# A nanobody against a Tsi6 family immunity protein

We begin with a nanobody that sets all three CDR loops, and part of its framework, against the helices and loops of a Tsi6 family immunity protein from Capnocytophaga. Every structure and binding effect here is computed, and none is measured.

The target: MYIPLERNLTRKYFRELLARAIELTEKEIEATPSLLIYKSILNQLYDINKRVVEEGRTFSNEEAHQRYTIGTIAIRYFDGYEGFEYADILTDISYGISKYSNIPES

The starting nanobody: QVQLVESGGGLVQAGGSLRLSCAASGYISSIRAMGWFRQAPGKEREGVAAMDREGDLALYADSVKGRFTISRDKGKNTVYLQMDSLKPEDTATYYCAAFVATRSSRPELHWGQGTQVTVSS

This is the structural model for those sequences.
């Protein structure tokens, strides 16, 4: 069951949300392989995993928003529909990029 | 429903340019983004370019980056694809598409009828 990242602001939960977003995005690409929006999202999620999680790179909030657009995509492409967990997860990941190195593991 | 009407296709020599247009009508308030796909004979349909409703975020296939530009009119539901430095490999039927919000949790993709672009060498 999804809960907002701010209710469990930990590195472990961030990684769980990231893995879930990757899985969901891969499913969307499988269903509609030609769709650029999901390809863009997936590439960004992989880059976040590499830079933030694996390499421990620290981003300021401004740097994160310049490099990653998944939060903007969630707002602009998937906005307003109550209970759209996928969009909420993307927004949470976008929020967590700049916080990851400074929050507890669990 | 959303209706999409493409125009601007044709025959052009390699290195040339074309500008495609797509006008949306109907329930346009449900449109979150618009874009272009293409399909060559014997190939799968592929995304070419997309732009959000506000015009702030453009996405491109790697094969067209730097050559194609998606844009939109202010106050109208019309998107354009400026195609420069065209190559024979760009030959395809080009489809306009709208990324439409629905009452379900999954947005839907609506299609135009397509316009042919042929690039001769």
């Amino acid at each position: 069951m999804y809960i907002p990242l701010e209710r469990n602001l930990t590195r472990k939960y961030f990684r769980e949300l990231l893995a879930r977003a990757i899985e969901l995005t891969e499913k969307e690409i499988e269903a509609t392989p030609s769709l650029l929006i999901y390809k863009s999202i997936l590439n960004q999620l992989y880059d976040i995993n590499k830079r933030v999680v694996e390499e421990g790179r620290t981003f300021s909030n401004e740097e994160a928003h310049q490099r990653y657009t998944i939060g903007t995509i969630a707002i602009r492409y998937f906005d307003g529909y109550e209970g759209f967990e996928y969009a909420d997860i993307l927004t949470d990941i976008s929020y967590g990029i700049s916080k990851y190195s400074n929050i507890p593991e669990s | 429903q959303v209706q999409l009407v493409e125009s601007g296709g044709g025959l052009v020599q390699a290195g040339g340019s074309l500008r495609l247009s797509c006008a949306a009508s109907g329930y346009i308030s449900s449109i979150r983004a618009m874009g272009w796909f293409r399909q060559a004979p014997g190939k799968e349909r592929e995304g070419v370019a997309a732009m959000d409703r506000e015009g702030d975020l453009a996405l491109y296939a790697d094969s067209v980056k730097g050559r194609f530009t998606i844009s939109r009119d202010k106050g109208k539901n019309t998107v354009y694809l400026q195609m420069d430095s065209l190559k024979p490999e760009d030959t395809a039927t080009y489809y306009c598409a709208a990324f439409v919000a629905t009452r379900s949790s999954r947005p839907e993709l609506h299609w135009g009828q397509g316009t042919q672009v042929t690039v001769s060498s």

Numbering runs sequentially along each chain, without an antibody scheme. In CDR1, Arg32 and Ala33 rest against the target's Tyr77. In CDR2, Asp52, Glu54 and Asp56 gather around the target's Arg76, while Leu57 and Leu59 lie against nearby helices. CDR3 covers the target's Tyr77, Phe78, Tyr81 and Phe84, and its Arg106 pairs with the target's Glu28. Framework residues meet the target's Ser34 and Leu35.

We compare each variant with its parent sequence, the best design up to that point.

## 1. D56I and A101V

With D56I and A101V, the binder is predicted to hold the target more tightly. In CDR2, Ile56 gives up the aspartate's salt bridge and only grazes the target's Arg76. In CDR3, Val101 keeps alanine's contact with the target's Tyr81 and also reaches Phe78. The binder's Arg32 gains a hydrogen bond to the backbone of the target's Asp79.

Valine plausibly fills the space beside those rings better, though we cannot divide the credit. Both mutations go forward.

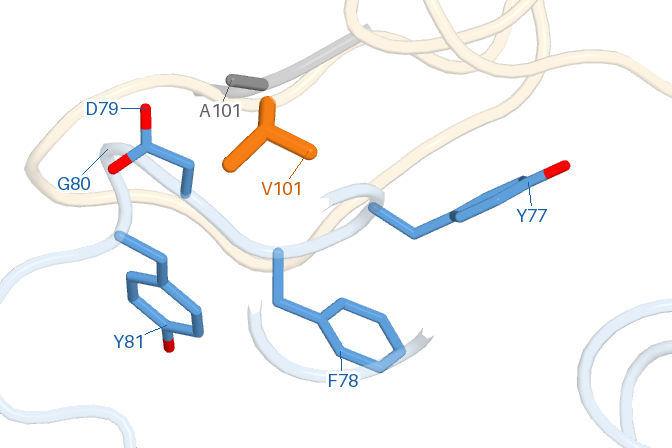
A101V beside target residues Tyr77, Phe78 and Tyr81, with the old side chain gray, the new one orange and the target blue. Throughout, dashed lines are the polar contacts of just the one model drawn; the text counts only contacts that most of the models share.

## 2. M51W and L57R

The binder with M51W and L57R is expected to bind far less avidly than the parent sequence. In CDR2, Met51 brushes the target's Tyr77, and Leu57 lies on its Thr69, Thr72 and Ile73. The variant cannot be placed reliably, so we can only suspect that tryptophan crowds the loop or that arginine suits this uncharged patch poorly. We keep the parent.

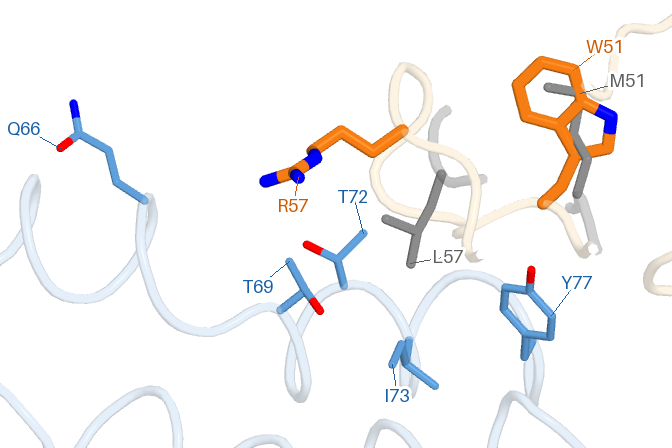
M51W and L57R laid onto the parent's pose, near target residues Thr69, Thr72, Ile73 and Tyr77.

## 3. S104T and S105R

Following S104T and S105R, predicted binding is essentially unaltered. Both CDR3 positions skim the target's Tyr81 before and after, so the larger side chains seem to find nothing new to hold. The binder's Arg103 loses contact with the target's Glu82, at no evident net cost. Neither mutation is kept.

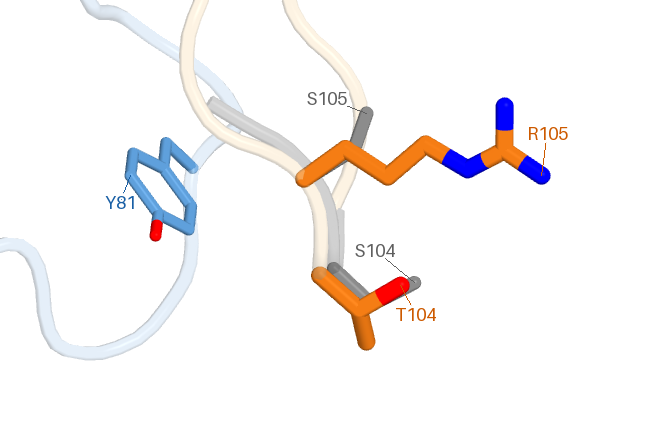
S104T and S105R beside the target's Tyr81.

## 4. S104Q and S105N

Introduce S104Q and S105N, and what you get is a steep decline in modelled binding. Two amides replace the serines at the edge of the target's Tyr81, and no dependable pose emerges. Such faint original contacts do not explain the loss; perhaps the loop changes shape. The serines stay.

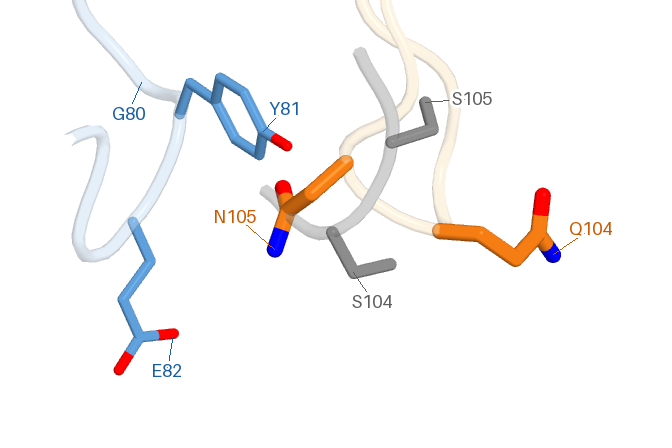
S104Q and S105N laid onto the parent's pose, near target residues Gly80, Tyr81 and Glu82.

## 5. S104R and S105D

With S104R and S105D, the binder is predicted to bind much less tightly. Again, light contacts with the target's Tyr81 give way to an uncertain pose. Aspartate might be unwelcome near the target's Glu82, or arginine might disturb the loop, but we cannot tell. We drop both.

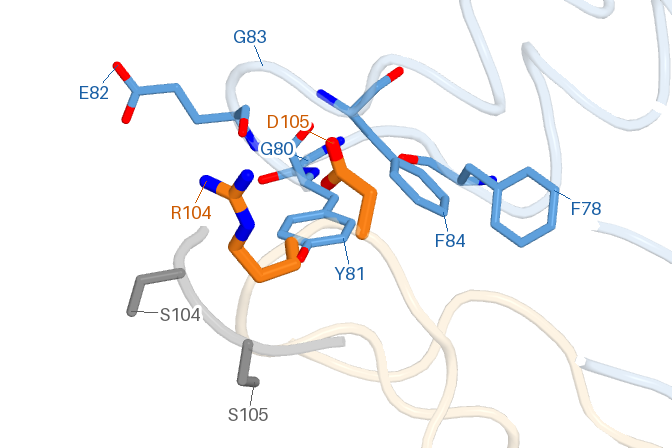
S104R and S105D laid onto the parent's pose, near target residues Tyr81, Glu82 and Phe84.

## 6. R53S and V100I

The binder with R53S and V100I is expected to bind more avidly than the parent sequence. Neither position, in CDR2 and CDR3 respectively, touches the target consistently before or after. Elsewhere, the binder's Arg32 gains a salt bridge with the target's Asp79, and its Leu57 backbone gains a hydrogen bond to the target's Tyr77.

The benefit may therefore be indirect, arising from how the loops settle. Both mutations join the parent sequence.

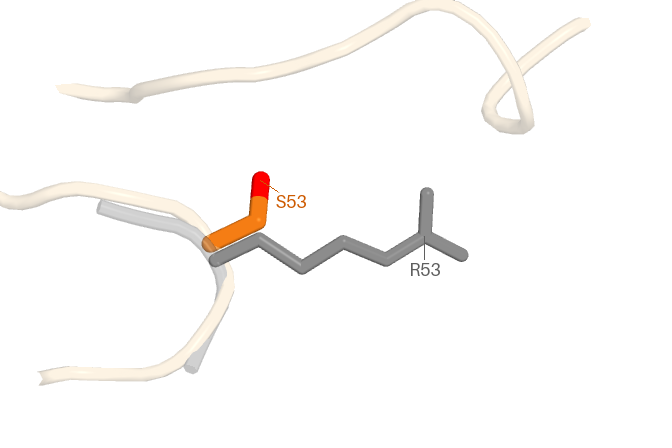
R53S, with no target residue close enough to be drawn.

## 7. S104T and P107L

Following S104T and P107L, computed binding is sharply reduced. In CDR3, Pro107 meets the target's Phe78 and Phe84, whereas leucine keeps only Phe78, and Thr104 drifts from the target's Tyr81. The binder's Ser105 picks up Phe84, but its Leu59, Phe99 and Arg103 each lose a contact.

Since variant 3 tolerates threonine, losing proline's rigidity is the likelier cause. The parent stands.

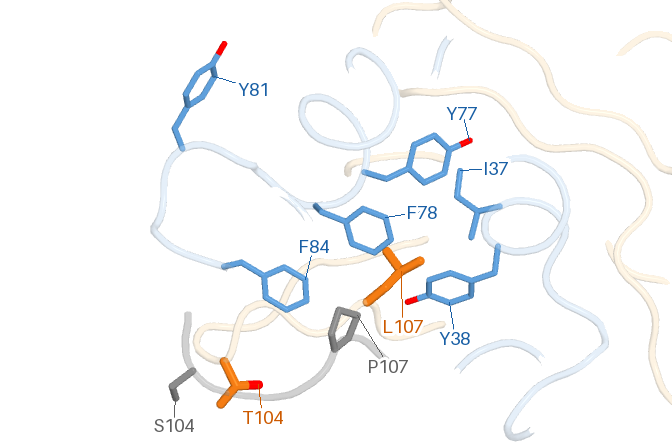
S104T and P107L near target residues Phe78, Tyr81 and Phe84.

## 8. M51V and E54D

Introduce M51V and E54D, and you get a large improvement in predicted binding. In CDR2, Val51 grazes the target's Tyr77 just as methionine does. Glu54 only brushes the target's Arg76, but Asp54 forms a salt bridge with it. Meanwhile, the binder's Phe99 loses contact with Tyr77.

Aspartate carries the same charge on a shorter, less flexible arm, which may position it better, though valine could contribute too. We carry both forward.

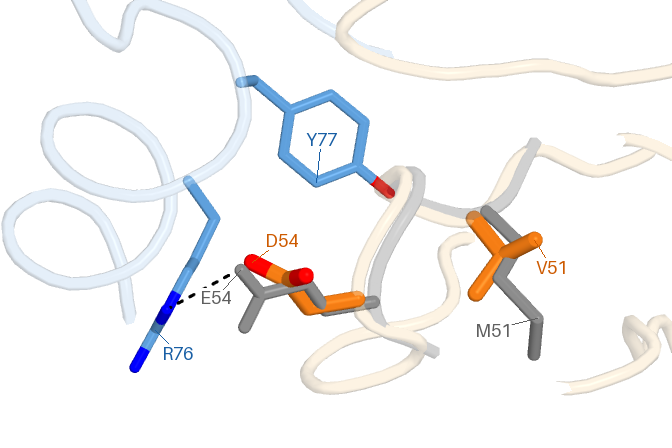
M51V and E54D beside target residues Arg76 and Tyr77.

## 9. A33V and V101S

With A33V and V101S, the modelled binder holds the target far less tightly. Val33 in CDR1 still rests on the target's Tyr77, while Ser101 keeps the target's Tyr81 but loses Phe78. The binder's Asp52 gains a salt bridge, yet it and Arg103 lose backbone hydrogen bonds.

Small, polar serine probably covers the rings poorly, and valine may crowd position 33. We keep neither.

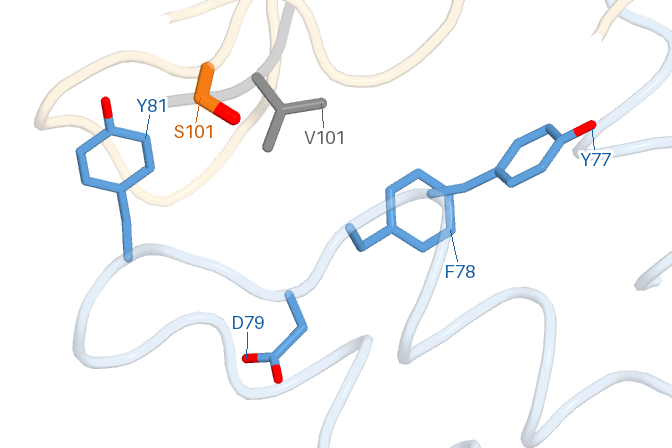
V101S beside target residues Tyr77, Phe78 and Tyr81.

## 10. S105R and P107R

The binder with S105R and P107R is expected to bind much less avidly than the parent sequence. Arg105 now hydrogen-bonds to the backbone of the target's Glu82. Where Pro107 lies on the target's Phe78 and Tyr81, arginine lies on Phe78 and Phe84, with a salt bridge to Glu28 and a hydrogen bond to Tyr38.

However, the binder's Val101 loses the target's Phe78, and its Arg103 loses packing and backbone bonding with Glu82. The new contacts seem to cost CDR3 its fit, and the parent stays.

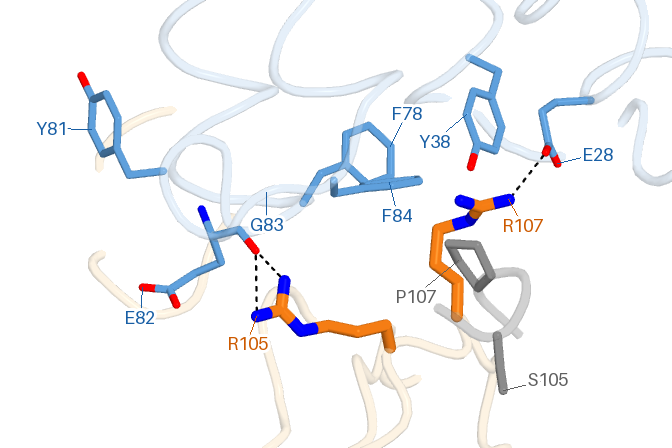
S105R and P107R among target residues Glu28, Tyr38, Phe78, Glu82 and Phe84.

## 11. A33W and T102L

Following A33W and T102L, predicted binding is greatly reduced. Trp33 extends beyond the target's Tyr77 to Leu35 and Ile37, while Leu102 in CDR3 loses threonine's faint touch on the target's Gly80 and Tyr81. The binder's Phe99 and Val101 lose the target's Ile37 and Phe78, respectively, so tryptophan may be displacing its own neighbours. Both mutations are dropped.

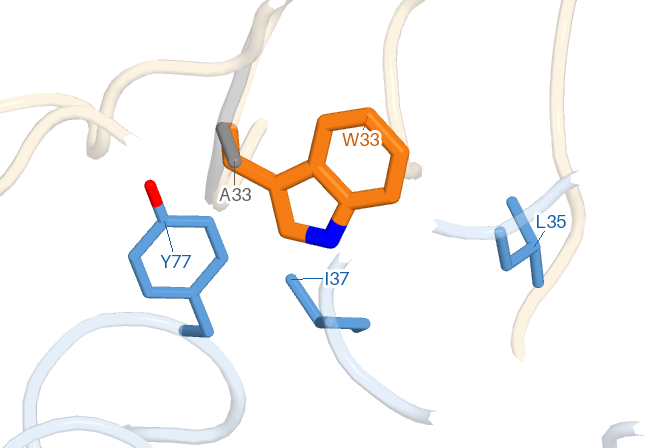
A33W against target residues Leu35, Ile37 and Tyr77.

## 12. D54E and I56D

Introduce D54E and I56D, and you get a large decline in computed binding. Restoring these starting residues shifts a salt bridge with the target's Arg76 from position 54 to 56, and the binder's Asp52 adds another. But the target's Tyr77 loses its hydrogen bonds to the binder's backbone at Asp52 and Leu57, along with its contact with Leu59.

Extra charge pairing apparently cannot make up for a poorly seated tyrosine. We keep the parent.

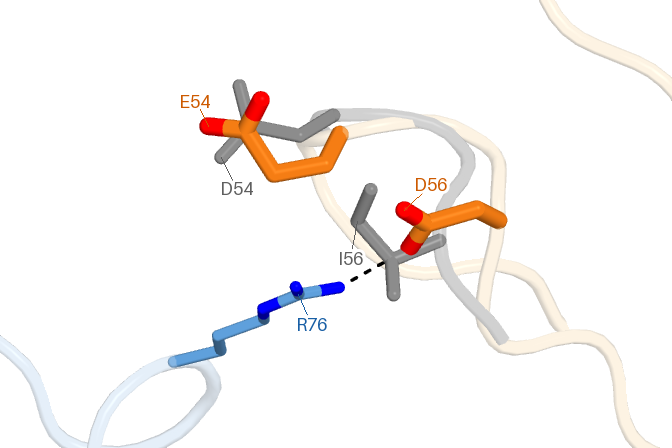
D54E and I56D around the target's Arg76, with the parent laid onto the variant's pose.

## 13. D52P and F99H

With D52P and F99H, the binder is predicted to bind far less tightly. In the parent, Asp52 engages the target's Arg76 and Tyr77, and Phe99 covers the target's Leu35, Ile37 and Phe78. The variant has no trustworthy pose. Proline removes a charge and a backbone NH, while histidine brings polarity to a hydrophobic patch, so either could be responsible. Neither is kept.

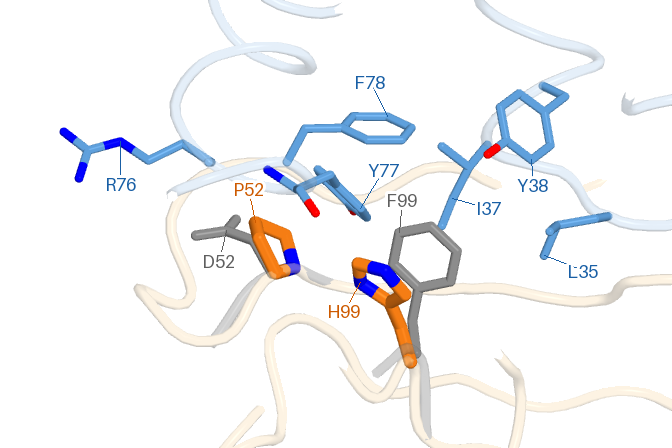
D52P and F99H laid onto the parent's pose, near target residues Leu35, Ile37, Arg76, Tyr77 and Phe78.

## 14. A58V and S104T

The binder with A58V and S104T is expected to bind far less avidly than the parent sequence. Val58 in CDR2 loses alanine's slight contact with the target's Tyr77, while Thr104 still skims the target's Tyr81. Despite some new aromatic contacts, the binder's Arg32 loses its salt bridge, and its Asp52 loses packing against the target's Arg76 and a hydrogen bond to Tyr77.

Branched valine may distort CDR2, although this pair does not isolate it. The parent stays.

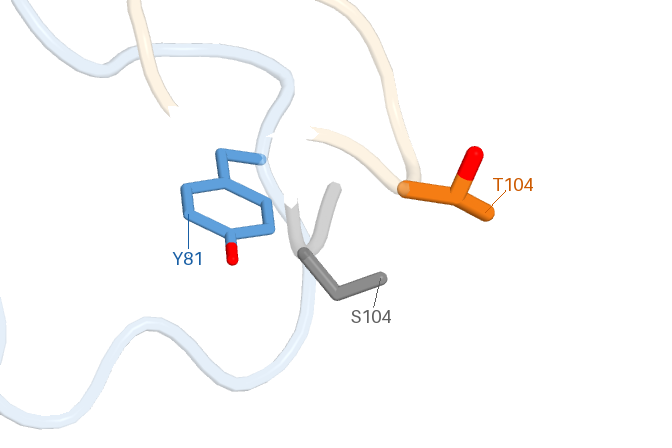
S104T beside the target's Tyr81.

## 15. R103E and R106F

Following R103E and R106F, modelled binding is strongly reduced. In CDR3, Arg103 holds the target's Glu82 through a salt bridge, packing and a backbone hydrogen bond; glutamate loses them all, plausibly through repulsion. Phe106 touches the target's Glu28, Tyr38, Phe84 and Tyr86, but gives up arginine's salt bridge to Glu28. This acidic edge seems to prefer positive partners, and both arginines stay.

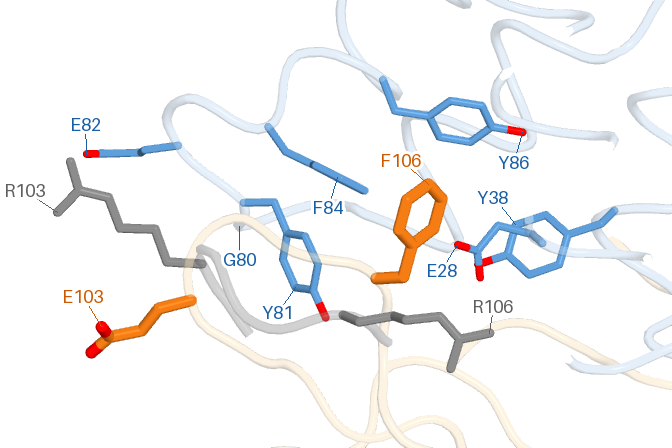
R103E and R106F among target residues Glu28, Tyr38, Glu82, Phe84 and Tyr86.

## 16. I56E and R106Q

Introduce I56E and R106Q, and what you get is a sharp fall in predicted binding. Glu56 leans on the target's Arg76 as isoleucine does, without forming a salt bridge. Neutral Gln106 loses the bridge to the target's Glu28 and scarcely reaches it, and the binder's Arg103 loses contacts with the target's Glu82. Arg106 may thus help anchor the loop, though Glu56 could share the blame. We drop both.

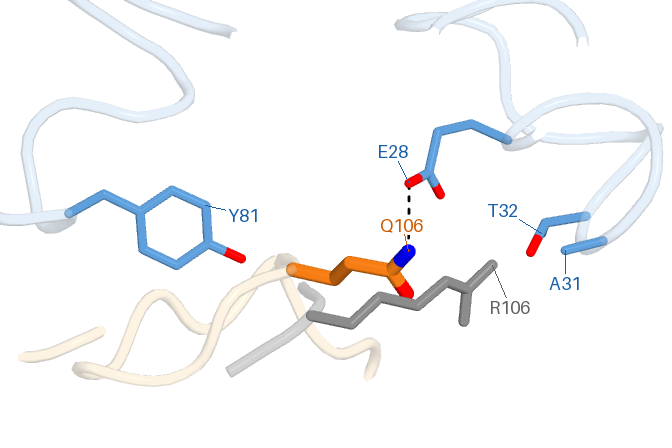
R106Q near target residues Glu28, Ala31, Thr32 and Tyr81.

## 17. I56H and L57Y

With I56H and L57Y, the binder is predicted to hold the target much less tightly. Both CDR2 positions keep their contacts and add hydrogen bonds, His56 to the target's Arg76 and Tyr57 to the target's Thr69. Tyr57 also settles against the target's Tyr77.

Yet the binder's Leu59 leaves that ring, its Arg32 loses the salt bridge to the target's Asp79, and its Arg103 loses a backbone hydrogen bond. The bulkier rings may shift the wider interface. Neither is kept.

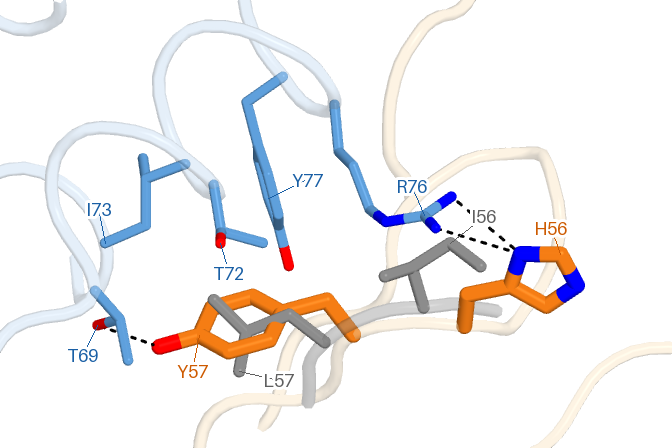
I56H and L57Y against target residues Thr69, Ile73, Arg76 and Tyr77.

## The resulting design and what the target wants

The best design is variant 8, which carries M51V, R53S, E54D, D56I, V100I and A101V. It has a confidently modelled interface and is predicted to bind far better than the start.

Its sequence: QVQLVESGGGLVQAGGSLRLSCAASGYISSIRAMGWFRQAPGKEREGVAAVDSDGILALYADSVKGRFTISRDKGKNTVYLQMDSLKPEDTATYYCAAFIVTRSSRPELHWGQGTQVTVSS

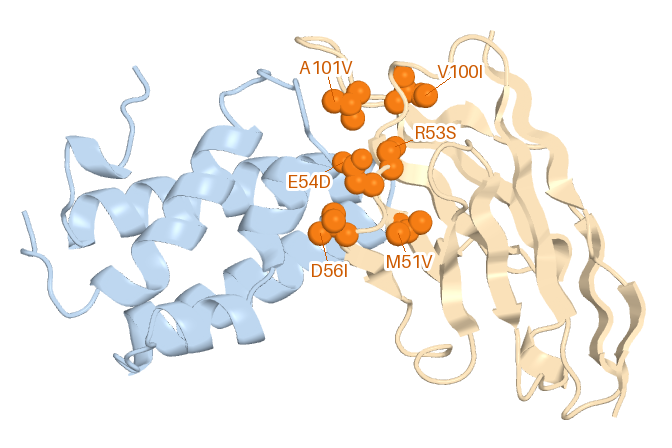
The whole final complex, with the target pale blue, the binder pale orange and side chains that differ from the start as orange spheres.

The predictions favor a binder that cradles the target's Tyr77, using a small Ala33, a hydrophobic Leu59 and backbone hydrogen bonds from Ala50, Asp52 and Leu57. They favor nonpolar side chains around it: Leu57 on the target's Thr69 and Ile73, Phe99 on its Leu35, Ile37 and Phe78, and Val101 and Pro107 on its Phe78 and Tyr81. They also favor complementary charges, with the binder's Asp54 facing Arg76, and its Arg32, Arg103 and Arg106 facing Asp79, Glu82 and Glu28, respectively.

Because the mutations come in pairs, individual preferences remain inferences. Still, the predictions argue against enlarging binder positions 33, 57 and 58, putting polar residues at 99 and 101, returning an acid to 56, or replacing Pro107 or the CDR3 arginines. Even the lightly engaged serines at 104 and 105 are risky to change. Above all, they favor keeping the loops seated together, since a new contact often comes at the expense of established ones.